Engineer: The target is the ribosomal silencing factor RsfS from Coxiellaceae: MLETAALRDLALKVLDDNKAIDIKDIDVTSLTNVTDRMVVCSATSTRHANALADKLVRAMRDQGIRPLGIEGEEQGEWILVDLVNIVVHIMLPSARQFYDLEKLWRTTEQFRKEHEN

The starting design is a 76-residue minibinder: NKKKKSKKEKKKIKEQEKFLLEILRNQLKKKPPKNDELYKLYKKYLKRDVKGIIVKLFPDEDVKDIFEEVDDIVDN

In silico complex, binder last:
């Protein structure tokens, strides 16, 4: 339905409009075959994280898009919304800092650059 | 000449795979928080992501052995 760029832009707008903190958008198209983009943001509480996930899912549903999967809603410390071409991570700051999901992609990109030549 | 790259480049690819496995091991050295359900989700996601990286970066390689290594690292 939507292309990856339009899907990403919608997700970013929804997260920003609903006060997600420190939204990062990482292009992983050249690094993995499982998705095109990883979006990571912070929520201030488990209730805020769940509200963000709900708003995202509803906005996607309004575009005719159903998530492939949603995980972590029960605990609310880390909610993963899989939209196929993008994956959105909504995390409390402590979980985000501890798991540092961005590190895998930064390290892989550096590795790829160092070994292309 | 793409086939001729096989021996020296296969050794280089194996070294690159070894480096990616070391990145994975380093990601798992962190002591988990008390929430085992969150750590279980992390391991599941990490395993899928690393395998996706391997397929993307080494599309012409047989992934059977390295996928087993990934599983061993994450599950043990």
């Amino acid at each position: 339905m939507l292309e990856t760029a339009a899907l990403r832009d919608l997700a970013l707008k929804v997260l920003d409009d609903n006060k997600a903190i420190d939204i990062k958008d990482i292009d992983v198209t050249s690094l993995t075959n499982v998705t095109d983009r990883m979006v990571v943001c912070s929520a201030t509480s488990t209730r805020h994280a769940n509200a963000l996930a709900d708003k995202l899912v509803r906005a996607m549903r309004d575009q005719g898009i159903r998530p492939l999967g949603i995980e972590g809603e029960e605990q609310g410390e880390w909610i993963l919304v899989d939209l196929v071409n993008i994956v959105v991570h909504i995390m409390l700051p402590s979980a985000r800092q501890f798991y540092d999901l961005e590190k895998l992609w930064r390290t892989t990109e550096q590795f790829r650059k160092e070994h292309e030549n | 000449n793409k086939k001729k790259k096989s021996k020296k480049e296969k050794k280089k690819i194996k070294e690159q795979e070894k480096f990616l496995l070391e990145i994975l091991r380093n990601q798992l050295k962190k002591k988990p928080p008390k929430n085992d359900e969150l750590y279980k989700l992390y391991k599941k996601y990490l395993k899928r992501d690393v395998k996706g990286i391997i397929v993307k970066l080494f599309p012409d390689e047989d992934v059977k052995d390295i996928f087993e290594e990934v599983d061993d690292i994450v599950d043990n």

Where do they meet?

Analyst: The binder's first helix lies against target Thr107, Phe111 and His115, and the following loop reaches Phe98. Its second helix crosses the target's strand residues Glu71, Trp78 and His89, the helical residues Leu104 and Trp105, and the loop from Thr29 to Asn33. All structures and binding effects here are computed, not measured.

Engineer: Can Leu38→Ser, in the binder's second helix, out-bind the starting design?

Analyst: No, it is predicted to tie. Leucine rests against target Trp78 and Tyr99, while the smaller serine reaches only Tyr99. That contact with Trp78 seems dispensable. The starting design remains the current lead.

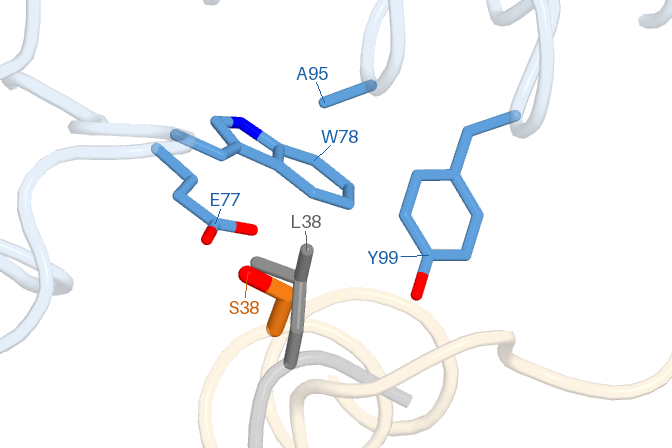
Leu38→Ser near target Trp78 and Tyr99, with the old side chain gray, the new one orange and target residues blue. Only one of the repeated predictions is pictured each time, with dashes for its possible hydrogen bonds; the text goes by what most predictions agree on, which may be fewer bonds.

Engineer: Evaluate Leu46→His + Lys56→Arg, both in the second helix.

Analyst: The mutant probably matches the current lead, which stays. Either residue at 46 only grazes target Leu104. Arg56 keeps lysine's hydrogen bond to the target's Thr29 backbone and adds one to the Thr32 backbone. Other contacts come and go, with no net predicted gain.

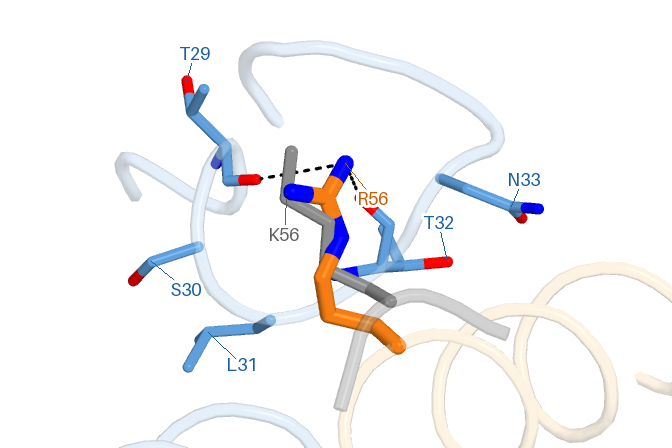
Lys56→Arg beside the target loop from Thr29 to Asn33.

Engineer: Does Lys31→Tyr, in the binder's loop, damage the interface?

Analyst: Yes, predicted binding suffers, so it is dropped. Lysine only brushes target Phe98, and the mutant cannot be placed on the target with confidence, which leaves the cause unclear.

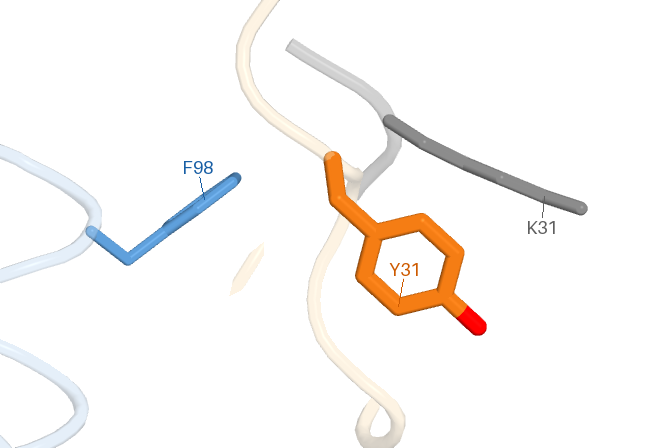
Lys31→Tyr near target Phe98.

Engineer: Can Tyr45→Arg, in the second helix, beat the current lead?

Analyst: No, the prediction is a tie, and tyrosine stays. It lies against target Leu80, Val87 and His89, hydrogen-bonding to the histidine. Arginine instead packs against Trp78 and Leu80, bonds to the Glu71 and Trp78 backbones, and forms a salt bridge with Glu71. Binder Leu41 loses its contacts with those two residues, perhaps cancelling any gain.

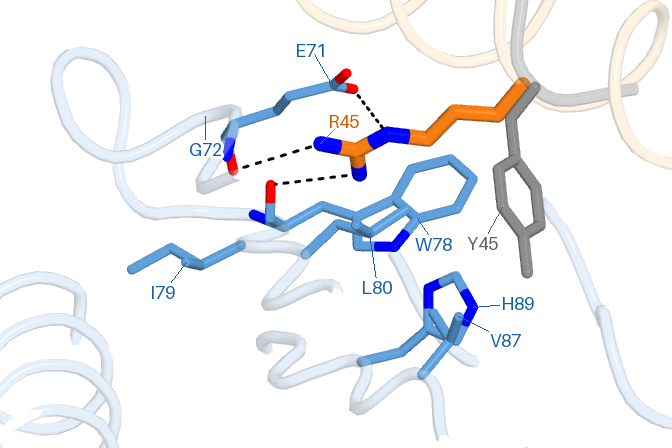
Tyr45→Arg among target Glu71, Trp78, Leu80, Val87 and His89.

Engineer: How does Asp49→Asn, one turn along, compare?

Analyst: It probably outperforms the current lead and takes its place. Both side chains sit against target Trp105, but the neutral amide may be easier to bury there than a carboxylate. Binder Tyr45 also trades target Leu80 for Trp78 and Leu101, hydrogen-bonding to the Leu101 backbone, so some benefit may be indirect.

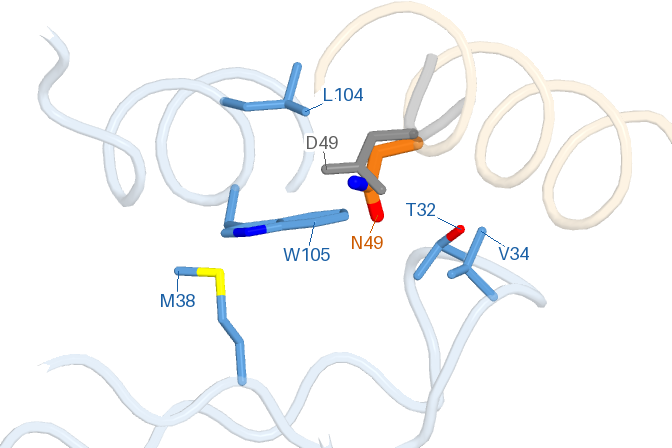
Asp49→Asn near target Val34, Leu104 and Trp105.

Engineer: Does Glu37→Lys, early in the second helix, harm the interface?

Analyst: No, binding is expected to hold, and the current lead is unchanged. Lysine keeps the contact with target Gln75 and adds a salt bridge to Glu74. An ion pair at the edge of a site often earns little, since water competes for both charges.

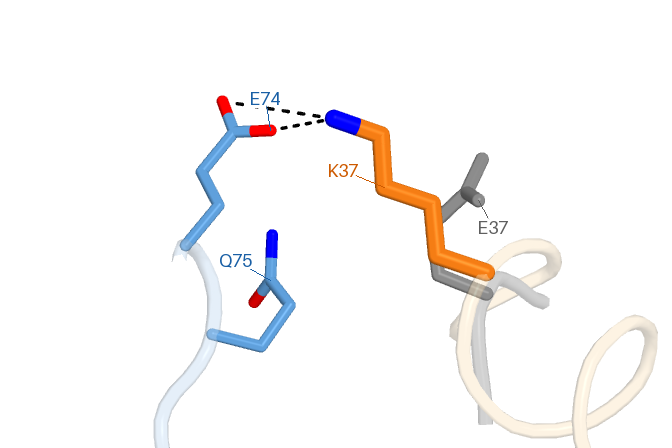
Glu37→Lys beside target Glu74 and Gln75.

Engineer: Can Tyr42→Met + Arg48→His, both in the second helix, out-bind the current lead?

Analyst: No, the pair is predicted to fall short and is discarded. Methionine keeps tyrosine's contacts with target Trp78 and Tyr99 but misses Leu101. Histidine still touches target Val34 but, being shorter and mostly neutral, loses arginine's salt bridge to Asp82. Either loss could be responsible.

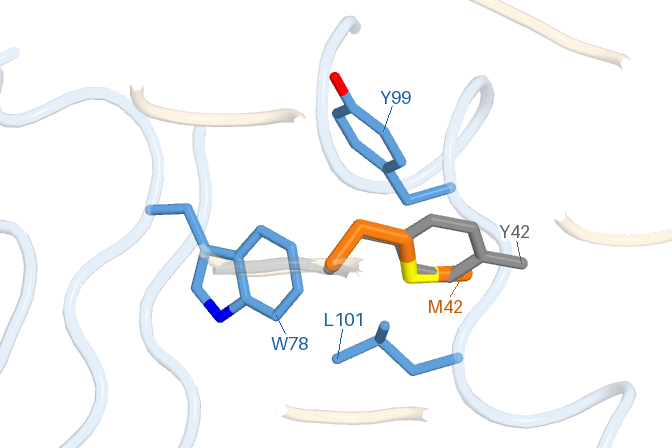
Tyr42→Met near target Trp78, Tyr99 and Leu101.

Engineer: Evaluate Leu57→Phe, at the end of the second helix.

Analyst: It is predicted to outperform the current lead and is carried forward. Leucine touches target Phe111 and Arg112; phenylalanine keeps both and also reaches Leu31 and Thr108. The larger ring apparently fills the space between the target's loop and helix more completely.

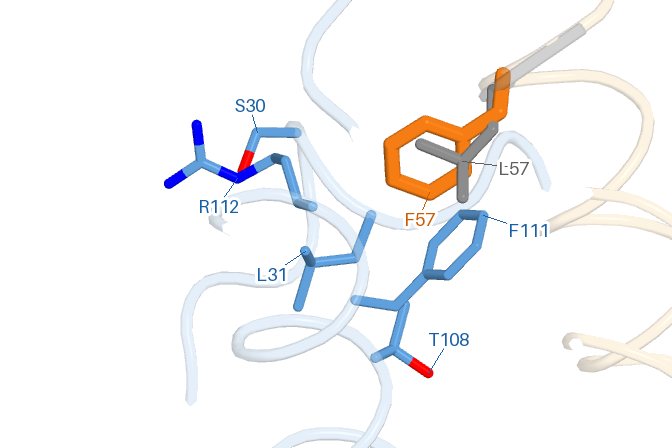
Leu57→Phe among target Leu31, Thr108, Phe111 and Arg112.

Engineer: Would Lys30→Arg + Phe57→Met damage the interface?

Analyst: Yes, modelled binding suffers, and neither is kept. In the binder's loop, Arg30 still leans on target Phe98 but lacks lysine's hydrogen bond to its backbone. Met57 gives up target Leu31 and Thr108, leaving the contacts leucine had. This mutant alone cannot apportion the blame.

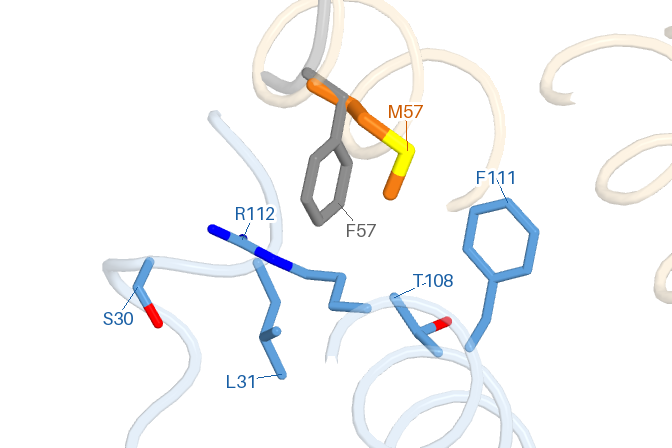
Phe57→Met near target Leu31, Thr108, Phe111 and Arg112.

Engineer: Can Phe19→Glu + Pro33→Ser beat the current lead?

Analyst: Yes, the prediction says it can, and it becomes the current lead. In the first helix, Phe19 lies against target Phe111 and His115. Glutamate still touches Phe111 and hydrogen-bonds to His115, though it approaches the like-charged Glu114. Binder loop position 33 has no lasting target contact with either residue, but removing proline could loosen the backbone. Binder Gln27 also gains contact with target Leu104. Neither replacement can be credited alone.

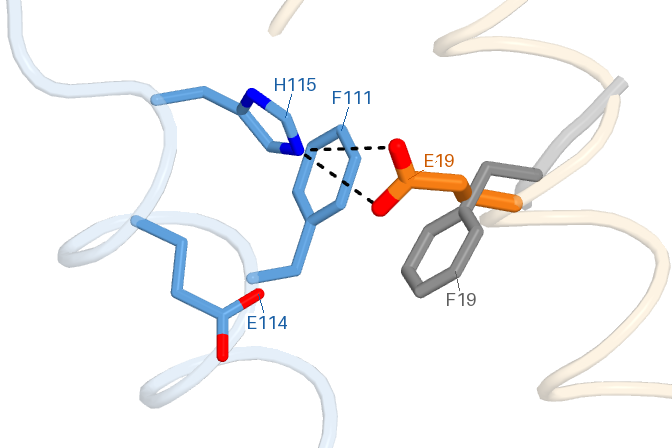
Phe19→Glu beside target Phe111, Glu114 and His115.

Engineer: How does Phe57→Val compare?

Analyst: It is expected to underperform the current lead by a wide margin and is rejected. The short, branched valine only skims target Ser30, Leu31 and Thr108, and no longer packs against Phe111 or Arg112. Hydrophobicity evidently needs reach to be useful here.

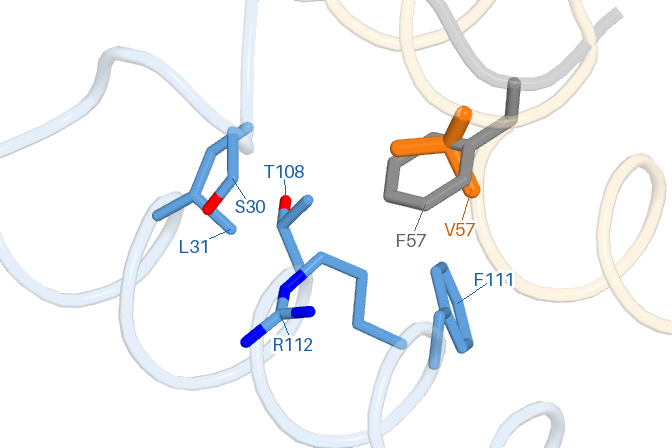
Phe57→Val among target Ser30, Leu31, Thr108, Phe111 and Arg112.

Engineer: Does Glu19→Ile hurt the interface?

Analyst: No, predicted binding holds, and glutamate stays. Isoleucine keeps the contact with target Phe111, shedding both the hydrogen bond to His115 and the repulsion from Glu114. Those may cancel. The earlier gain could therefore owe more to removing Phe19, or to binder Ser33, than to glutamate itself.

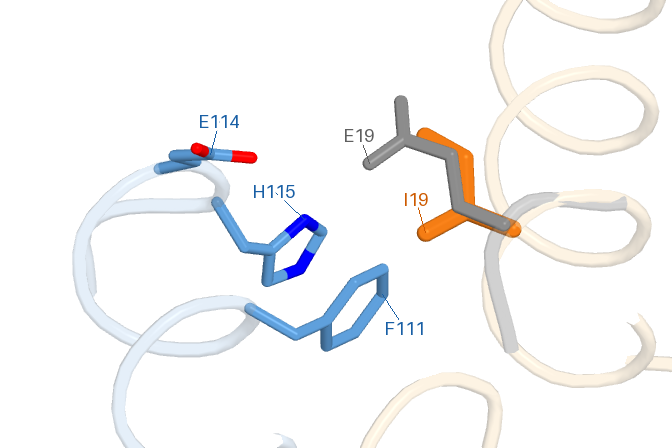
Glu19→Ile beside target Phe111, Glu114 and His115.

Engineer: Can Leu41→Thr, in the second helix, out-bind the current lead?

Analyst: No, it is predicted to fall far short and is dropped. Leucine packs against target Glu71 and Trp78. Threonine keeps Trp78 and hydrogen-bonds to the Gly72 and Trp78 backbones, but the whole binder shifts: its Gln16 leaves target His115, and its Glu19 leaves Phe111. The new bonds seem to come at the cost of the overall fit.

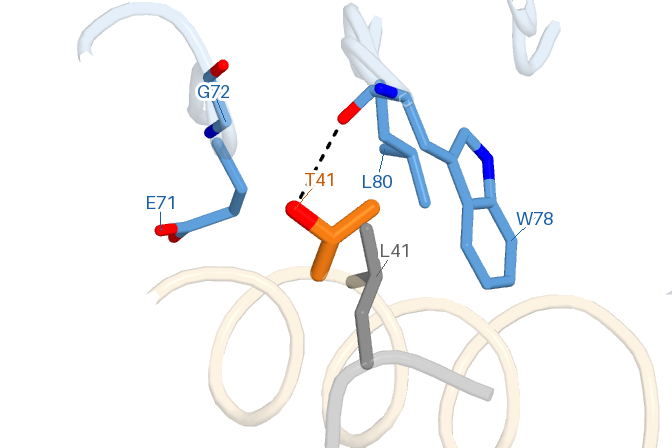
Leu41→Thr near target Glu71, Gly72, Trp78 and Leu80.

Engineer: Evaluate Lys44→Leu + Arg48→Lys, on successive turns of the second helix.

Analyst: The mutant probably binds far more weakly than the current lead, which stands. Leu44 touches target Glu71 and Leu80 but cannot form lysine's salt bridge to Glu71. Lys48 preserves the bridge to target Asp82 and adds contact with Val87. The binder shifts again, losing the same first-helix contacts. The missing charge at 44 is a plausible cause, but it is not isolated.

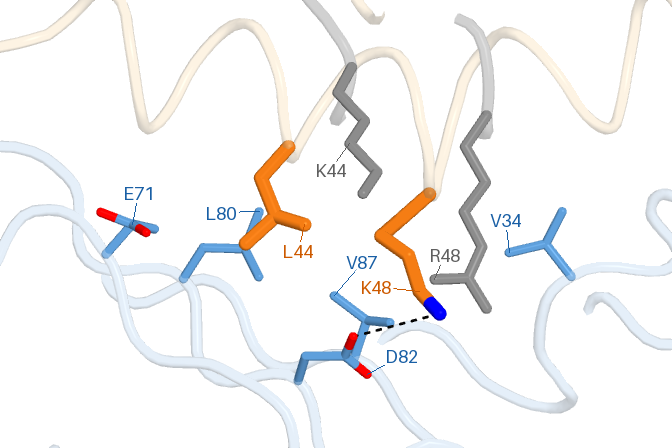
Lys44→Leu + Arg48→Lys near target Val34, Glu71, Leu80, Asp82 and Val87, with the old binder laid onto the new pose.

Engineer: Would Tyr45→Ser damage the interface?

Analyst: Yes, binding is expected to suffer, so tyrosine stays. In the current lead it nestles among target Met38, Trp78, His89, Leu101 and Leu104, hydrogen-bonding to Trp105 and the Leu101 backbone. Serine makes only glancing contact with Leu80 and His89. Since arginine tied in the starting design, size and reach may matter more than the ring.

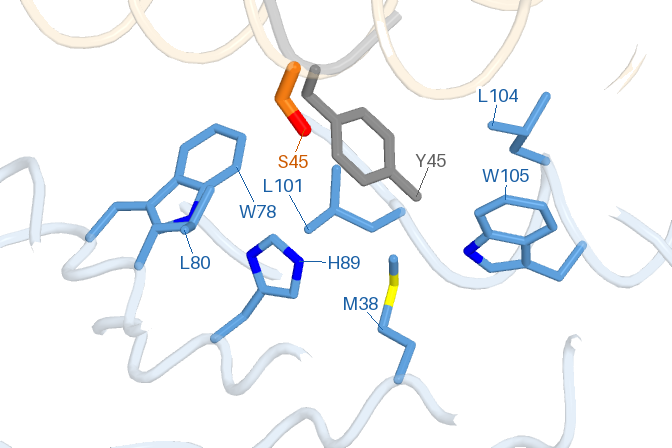
Tyr45→Ser among target Met38, Trp78, His89, Leu101, Leu104 and Trp105.

Engineer: Can Leu20→Ala + Asn49→Glu beat the current lead?

Analyst: No, the prediction puts it far behind, and both are discarded. In the first helix, alanine loses most of leucine's contact with target Phe111. Glu49 touches target Val34 as well as Trp105 but restores a negative charge, and binder Tyr45 loses its bond to the target's Leu101 backbone and its contact with Leu104. That fits the earlier preference for asparagine over aspartate, although Ala20 may share the blame.

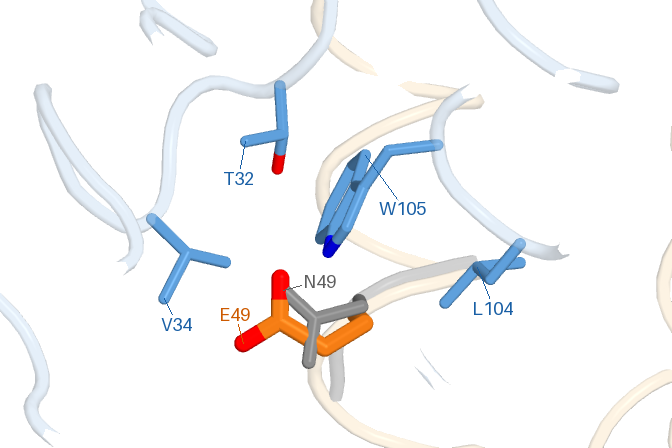
Asn49→Glu near target Thr32, Val34, Leu104 and Trp105.

Engineer: How does Lys30→Arg compare on its own?

Analyst: It probably matches the current lead, so lysine stays. Here arginine keeps both the packing against target Phe98 and the hydrogen bond to its backbone. This points to Phe57→Met as the likelier cause of the earlier pair's decline, though the current lead has changed since.

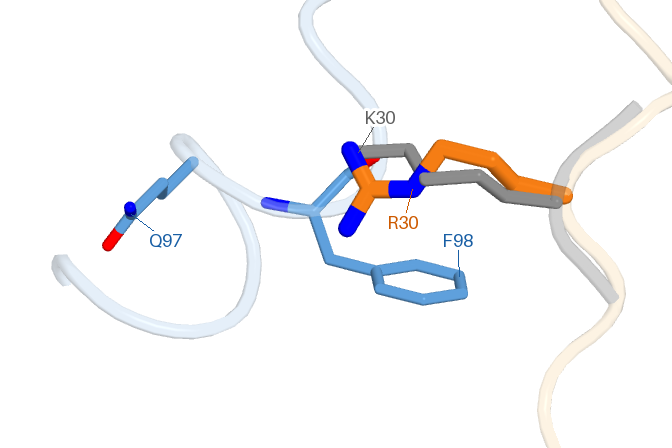
Lys30→Arg beside target Gln97 and Phe98.

Engineer: Which design comes out best overall?

Analyst: The one carrying Phe19→Glu + Pro33→Ser + Asp49→Asn + Leu57→Phe. It is predicted to bind far better than the starting design, and its interface is modelled with confidence.

Its sequence is: NKKKKSKKEKKKIKEQEKELLEILRNQLKKKPSKNDELYKLYKKYLKRNVKGIIVKFFPDEDVKDIFEEVDDIVDN

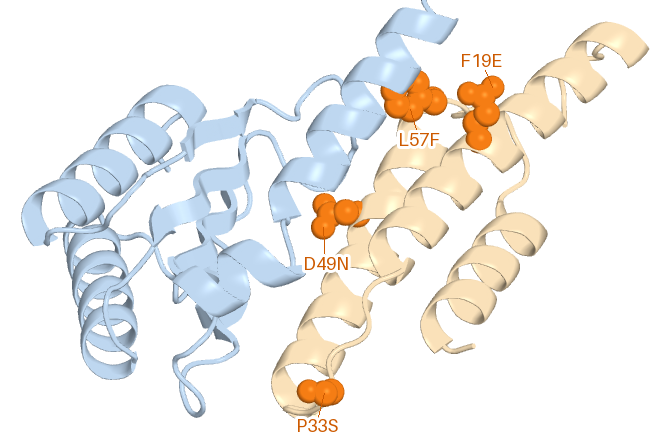
The final complex, with the target pale blue, the binder pale orange and side chains that differ from the start as orange spheres.

Engineer: What does this target want from a binder?

Analyst: The predictions favor a well-packed second helix. Binder position 57 does best with phenylalanine, spanning target Leu31, Thr108, Phe111 and Arg112. Position 45 wants a large side chain that can hydrogen-bond, such as tyrosine. Position 41 prefers leucine to threonine against target Glu71 and Trp78, and position 49 prefers a neutral amide beside Trp105.

On weaker evidence from paired replacements, they favor keeping binder Lys44 and Arg48 opposite target Glu71 and Asp82, Tyr42 against Trp78, Tyr99 and Leu101, and Leu20 against Phe111. Glutamate or isoleucine serves at 19 alongside Ser33, and positions 30, 37, 38, 46 and 56 tolerate the alternatives tried.

The predictions argue against small side chains at binder positions 41, 45 and 57, negative charge at 49, and tyrosine at 31. An extra hydrogen bond or salt bridge is no assurance of better predicted binding, especially when it costs packing elsewhere.